Engineer: How does a small helical binder grip a surface that mixes tyrosine rings, exposed backbone groups and a loop containing proline? The rings need covering, while any buried polar group needs a partner to replace water. The target is a PadR-like family transcriptional regulator from Actinomycetes, possibly just one domain of it.

Target sequence: MVGDAARDDRETLLLRGTLDLVVLALLRTPNHAYGVVQDLQEAGFAQTGYGSVYPLVTRLRRQGLLAQESRPSPSGPARNVLRLTPAGSAALREWEARWRHHNARIESVLERTTSGAVTERKAHV

Starting minibinder: MSERRREVLRLARAAVENPAFIGDAIDAIAEILIEAGEEALFDQLKALMKNNDEEGAERLLSR

Predicted structure:
């Protein structure tokens, strides 16, 4: 448990805030939460499920970034469609720009430390 | 069985009987169970629904 728990925590920390961005991006196309969970899993976020997604959507709704329209069904459960509000669209643009900026910095460091830019000198090996 | 769980069972049965409702039923059940702090129950129920195990769902909710 200890090793697995530590790895899960590191992955959760790395995904923090990124999952908000991805969920907002997926909801550029209105969808219900079941569909968002499916889209996340198809995109390779296999560890995400309703346990991660539903509280996130609820928080984003409370913050005014998502709206939900509940449509009654004559023969089945009501459909809860989620969509971005204008504030949600603005947050998505801002968060995407910040992520791209940070990602570019990370990629630059990774490239410099693994590319041919580093020349080893045979000082004494 | 509590009134909350009776509603959850009704939703689960609707999805088993008509697969077109599965997404809407899961969303409605998630709102009920996760809001009540019963995420583990929701995960177990979802698995039973995907396997069309209505009797298992009833037993789970009746505990």
């Amino acid at each position: 448990m200890v090793g697995d728990a530590a790895r899960d925590d590191r992955e959760t920390l790395l995904l923090r805030g990124t999952l908000d961005l991805v969920v907002l991006a997926l909801l550029r196309t209105p969808n219900h939460a079941y569909g968002v969970v499916q889209d996340l899993q198809e995109a390779g976020f296999a560890q995400t499920g309703y346990g991660s997604v539903y509280p996130l959507v609820t928080r984003l709704r409370r913050q005014g970034l998502l709206a939900q329209e509940s449509r009654p069904s004559p023969s089945g459960p009501a459909r809860n469609v989620l969509r971005l509000t204008p504030a949600g669209s603005a947050a998505l643009r801002e968060w995407e720009a910040r992520w791209r900026h940070h990602n570019a910095r990370i990629e630059s460091v990774l490239e410099r430390t693994t590319s041919g830019a580093v020349t080893e000198r045979k000082a004494h090996v | 069985m509590s009134e909350r769980r009776r509603e959850v069972l009704r939703l689960a049965r609707a999805a088993v009987e008509n697969p077109a409702f599965i997404g809407d039923a899961i969303d409605a059940i998630a709102e009920i169970l996760i809001e009540a702090g019963e995420e583990a129950l929701f995960d177990q129920l979802k698995a039973l629904m995907k396997n069309n195990d209505e009797e298992g769902a009833e037993r789970l909710l009746s505990r």

Analyst: The structures and binding effects here are a model's predictions, presumably sensible but not measured. The binder's second helix supplies most of the starting contacts, reaching target Y34, Y50 and Y54 and the loop around P77. Each mutant is built on the best design so far and compared with it.

Engineer: Binder A28, in the second helix, has no steady contact with the target. What does A28N do?

Analyst: The mutant ranks higher, and N28 is carried forward. It hydrogen-bonds to target N80 and the backbone of A78. The amide probably satisfies polar groups that a methyl cannot.

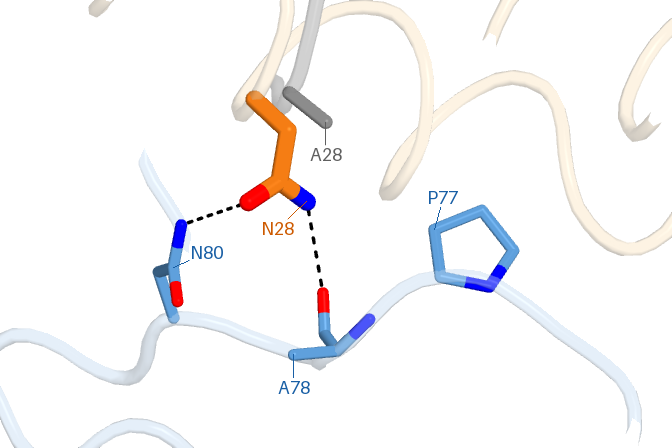
A28N near target P77, A78 and N80, with the old side chain gray, the new one orange and target residues blue. Dashes in these pictures mark polar contacts in a single prediction; the text follows the consensus of the predictions, so the two can differ.

Engineer: On the same helix, A30 now rests against target Y54. What about A30E?

Analyst: It ranks far lower, with no reliably predicted binding pose. There are no new contacts to interpret, but a long, charged side chain may not fit where a methyl meets the ring.

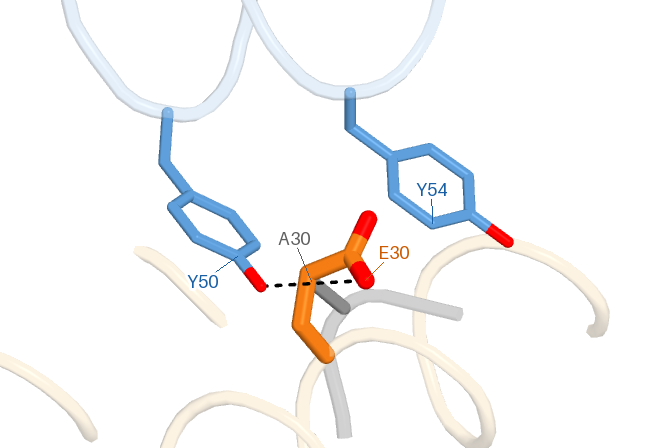
A30E beside target Y50 and Y54.

Engineer: Binder D27 hydrogen-bonds to target H32 and to the backbone of A33 and Y34. How does D27G fare?

Analyst: Lower. Glycine makes no steady contact, and binder D24 also loses its hydrogen bond to H32. A carboxylate is a good acceptor for backbone NH groups, so removing it likely leaves them without a partner.

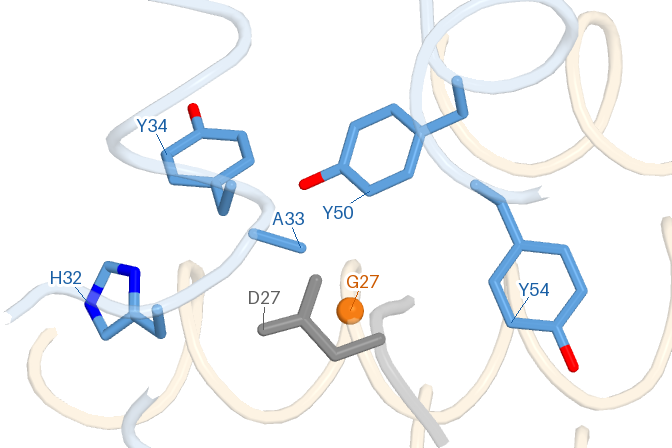
D27G with target H32, A33 and Y34.

Engineer: A turn earlier, D24 forms a salt bridge with target R79, touches A78 and hydrogen-bonds to H32. Does D24E matter?

Analyst: The ranking hardly moves, so D24 stays. Glutamate keeps the salt bridge and reaches P77, but the H32 bond goes, as does the bond from binder D27 to target A33. Retaining the charge may count for more than the exact length.

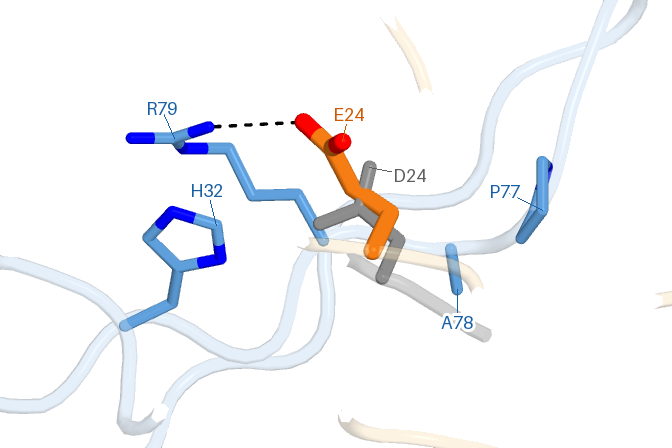
D24E among target H32, P77, A78 and R79.

Engineer: Binder N28 bonds to target N80 and the A78 backbone. What happens with N28H?

Analyst: This mutant ranks about level, and asparagine is retained. Histidine keeps only the bond to A78, which suggests that the backbone is the more important partner.

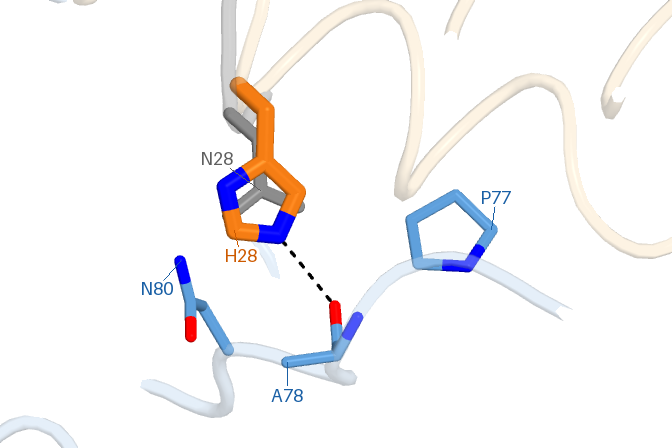
N28H beside target P77, A78 and N80.

Engineer: Early in the second helix, F21 lies against target S75, G76 and P77, while G23 just grazes H32 and Y34. What do F21Y and G23E do together?

Analyst: The pair ranks higher, and both join N28 in the best design so far. Y21 keeps the loop contacts and adds a hydrogen bond to S75. E23 lies against H32 and Y34 and bonds to H32, while binder D24 loses its H32 bond and binder A14 leaves P77. Either substitution could account for the gain.

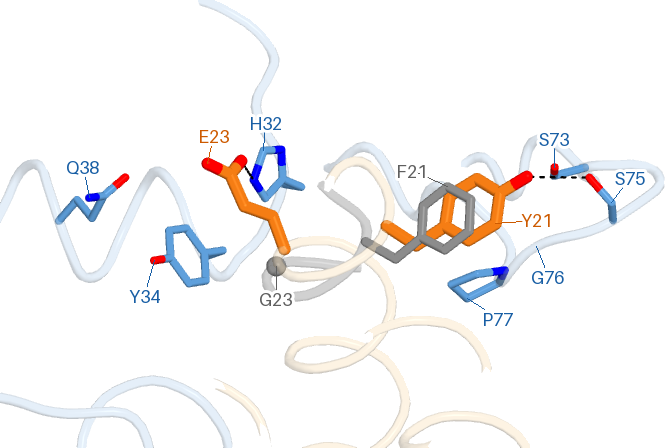
F21Y and G23E with target H32, Y34, S75, G76 and P77.

Engineer: With Y21 covering those loop residues and bonding to target S75, what does Y21L do?

Analyst: It ranks lower. Leucine touches only P77. Elsewhere, binder N28 gains contact with P77 and binder E35 loses a hydrogen bond to target T58. A flat ring seems to cover this loop better than a branched chain, though ring and hydroxyl are removed together.

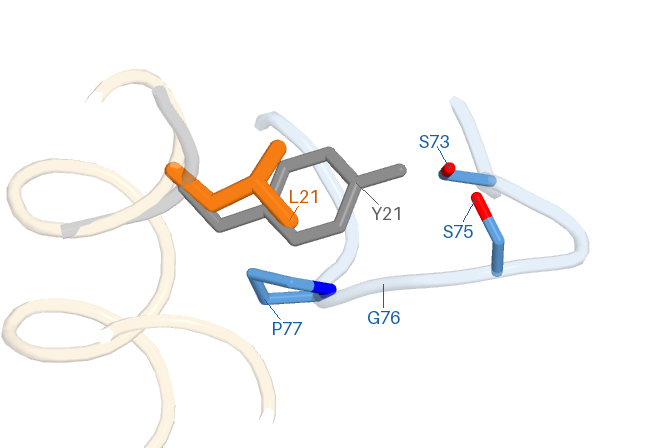
Y21L against target S73, S75, G76 and P77.

Engineer: Binder N28 currently bonds to the backbone of target A78. And N28L?

Analyst: That ranks much lower, and the binder can no longer be placed with confidence. Leucine is close to asparagine in size but lacks the side-chain hydrogen bonding that asparagine and histidine share, so it may bury a backbone group without satisfying it.

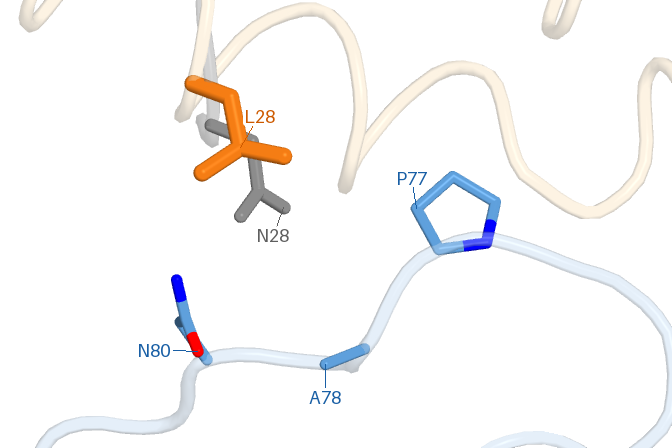
N28L near target P77, A78 and N80.

Engineer: Binder D24 now touches target P77 and pairs with R79. How does D24S compare?

Analyst: The serine mutant comes out lower. It still touches P77 but loses R79, and binder D27 stops resting against target A33. Since glutamate is tolerated here, the missing negative charge is the likely cause.

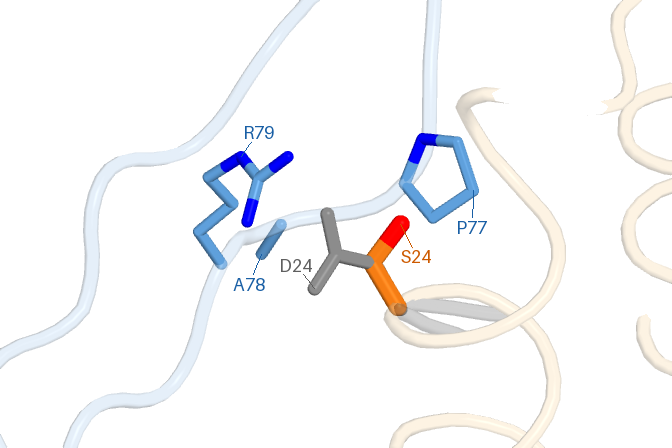
D24S with target P77, A78 and R79.

Engineer: Farther along the helix, E31 leans on target Y54. What is the effect of E31D?

Analyst: A lower rank. Aspartate only brushes Y54, and hydrogen bonds disappear between binder D27 and target A33, and between binder E35 and target T58. Holding the charge closer to the helix may suit the neighbouring ring poorly.

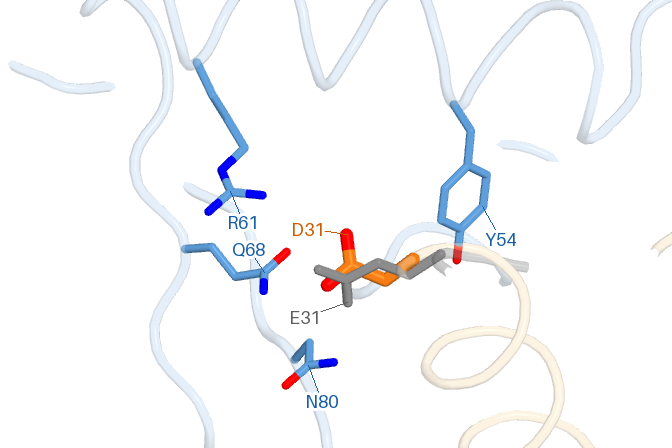
E31D among target Y54, R61, Q68 and N80.

Engineer: Suppose N28Y comes with E35G. Binder N28 bonds to the target's A78 backbone, and E35, late in the same helix, touches Y54 and bonds to T58.

Analyst: This mutant ranks far lower and yields no dependable pose. Tyrosine may be too bulky beside the loop, while glycine removes a contacting side chain and can loosen a helix. Their effects cannot be separated here.

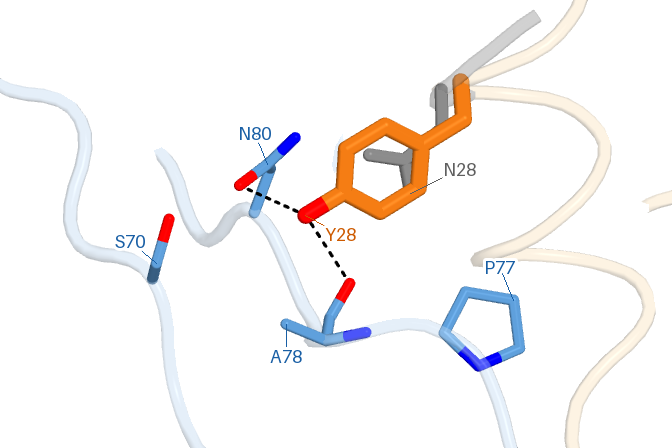
N28Y near target S70, P77, A78 and N80.

Engineer: Binder E23 contacts target Y34 and bonds to H32, and E39, in the third helix, touches G51. What about E23L with E39R?

Analyst: Together they rank much lower, leaving the arrangement of the complex uncertain. One substitution removes a polar group and the other reverses a charge. This mutant alone cannot tell us which matters.

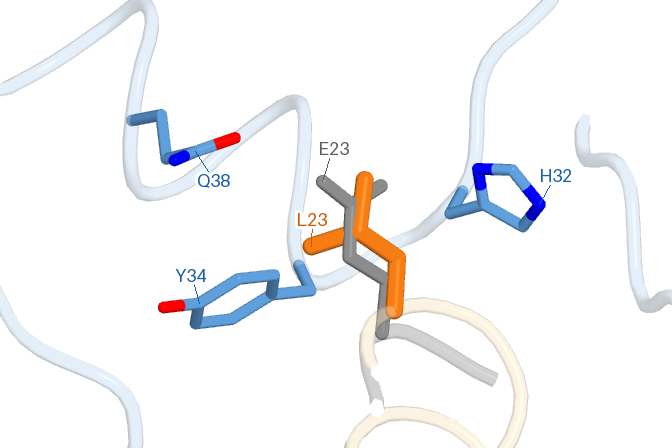
E23L beside target H32, Y34 and Q38.

Engineer: Binder A30 now sits against both target Y50 and Y54. Where does A30Q land?

Analyst: Far lower, with no convincing pose. Neutral glutamine fares like glutamate, which points to size more than charge. The helix probably approaches these rings too closely for a long side chain.

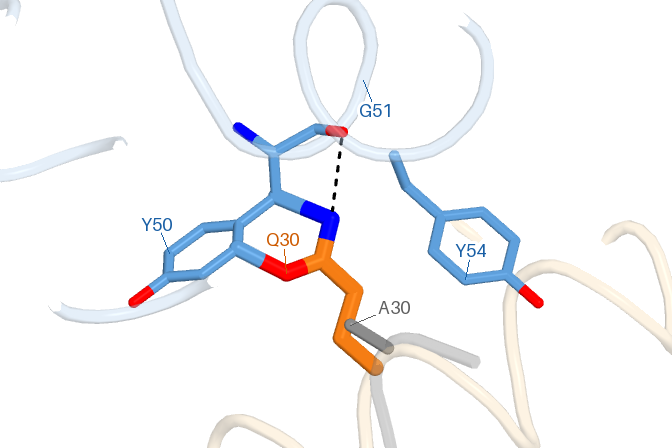
A30Q with target Y50, G51 and Y54.

Engineer: A25, also in the second helix, makes only glancing contact with target P77. What does A25L give?

Analyst: It ranks far lower, and no reliable complex emerges. Leucine might crowd the loop or disturb the binder's own packing, but so faint a contact does not explain the result.

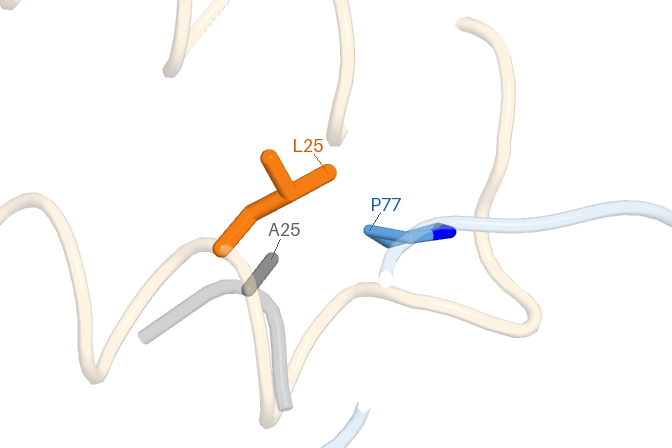
A25L beside target P77.

Engineer: What about E39R alone, at the binder position that touches target G51?

Analyst: It ranks about the same, and E39 stays. Arginine still touches G51, although binder D27 loses its bond to target A33. This makes E23L the likelier cause of the earlier pair's fall, though the two could interact.

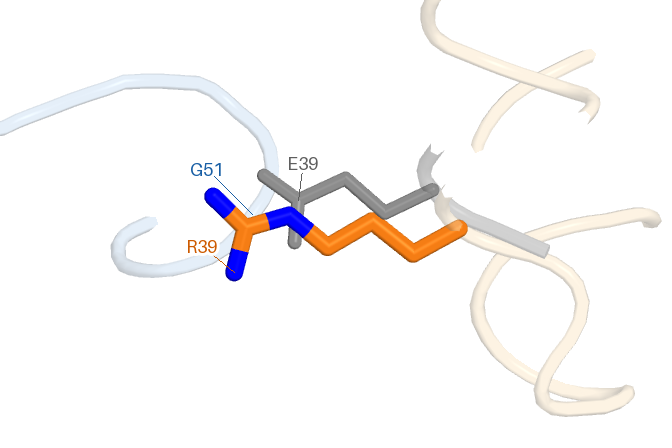
E39R next to target G51.

Engineer: Binder E23 contacts target H32 and Y34, while D27 nestles against H32, A33 and Y34, bonding to the backbone of the last two and to Y50. How do E23G and D27T fare together?

Analyst: They rank much lower. G23 scarcely reaches the target, and T27 keeps only contact with H32 and the Y34 backbone bond. Binder E31 gains a bond to target N80, while E35 loses its bond to T58. Thinning this polar network is the probable cost, but neither substitution can take the blame alone.

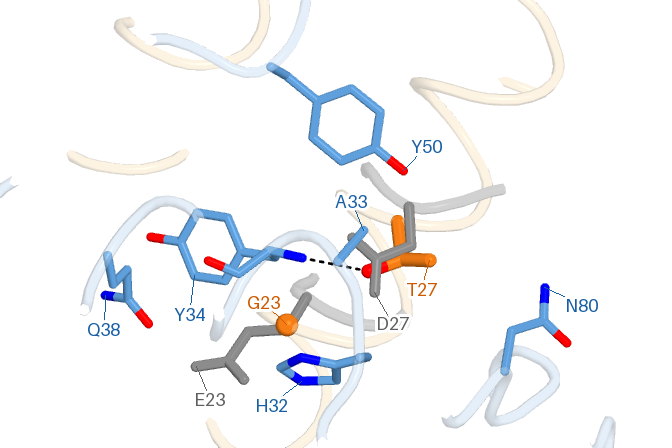
D27T and E23G with target H32, A33, Y34 and Y50.

Engineer: In the first helix, L11 rests on target P77. Does L11I change anything?

Analyst: The rank is essentially unchanged, so leucine remains. Isoleucine only skims P77, and binder E39 loses contact with target G51. Both contacts appear to be peripheral.

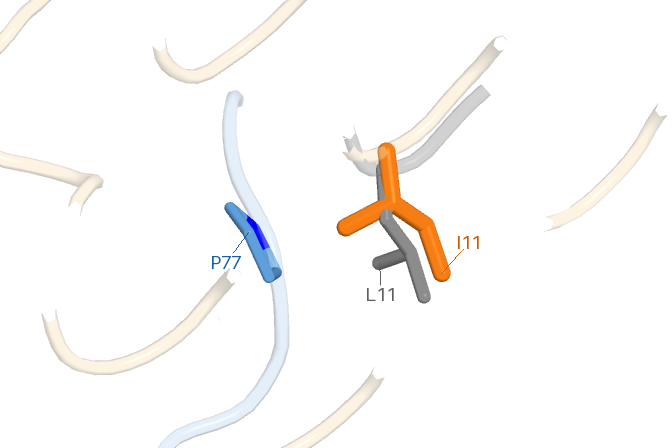
L11I near target P77.

Engineer: Binder E35 touches target Y54 and bonds to T58. What follows from E35D?

Analyst: That mutant ranks lower. Aspartate has no lasting contact with the target. The charge is the same, so shorter reach is a plausible reason, as is aspartate's weaker preference for helices.

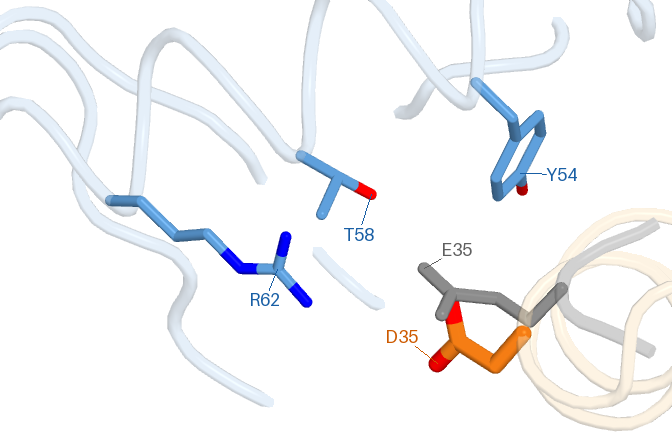
E35D with target Y54, T58 and R62.

Engineer: And E31N, where the binder's glutamate lies against target Y54?

Analyst: It ranks higher and is kept. N31 maintains the Y54 contact. Binder D27 gains a hydrogen bond to target N80 but no longer presses against A33, and binder E23 lets go of H32. Because the similarly sized aspartate ranks lower, the benefit probably comes from having a neutral amide in place of the charge.

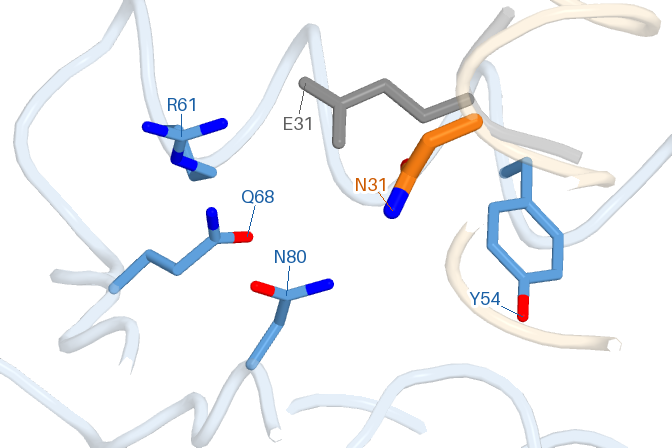
E31N among target Y54, R61, Q68 and N80.

Engineer: Which design is best overall?

Analyst: The one carrying F21Y, G23E, A28N and E31N. It ranks far higher than the starting design, and its interface is predicted with confidence.

Final sequence: MSERRREVLRLARAAVENPAYIEDAIDNIANILIEAGEEALFDQLKALMKNNDEEGAERLLSR

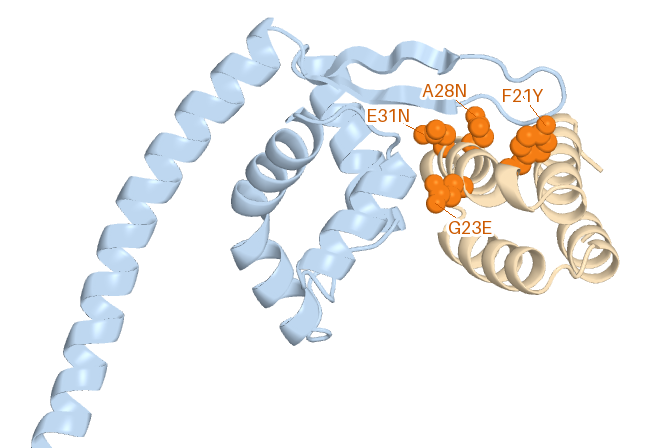
The final complex, with the target pale blue, the binder pale orange and side chains that differ from the start as orange spheres.

Engineer: So what does this target want from a binder?

Analyst: The predictions favor a second helix that offers polar partners to the target's backbone. Binder D27 bonds to the backbone of target A33 and Y34, and N28 to that of A78, where histidine also serves. An acidic residue at binder position 24 pairs with target R79. Tyrosine at 21 covers the loop from S75 to P77, and glutamate at 23 lies against Y34, though their individual gains are unresolved.

Near target Y54, the predictions favor a small alanine at binder position 30, neutral asparagine at 31 and glutamate over aspartate at 35, although E35 has no steady contact in the final complex. Binder I26, I34, F42 and K46 cover target Y50, but no mutant tests them. Positions 11 and 39 tolerate the substitutions tried.

For predicted binding, the things to avoid are long side chains at 30, leucine at 21, 25, 28 and probably 23, aspartate at 31 or 35, and loss of the carboxylate at 24 or 27.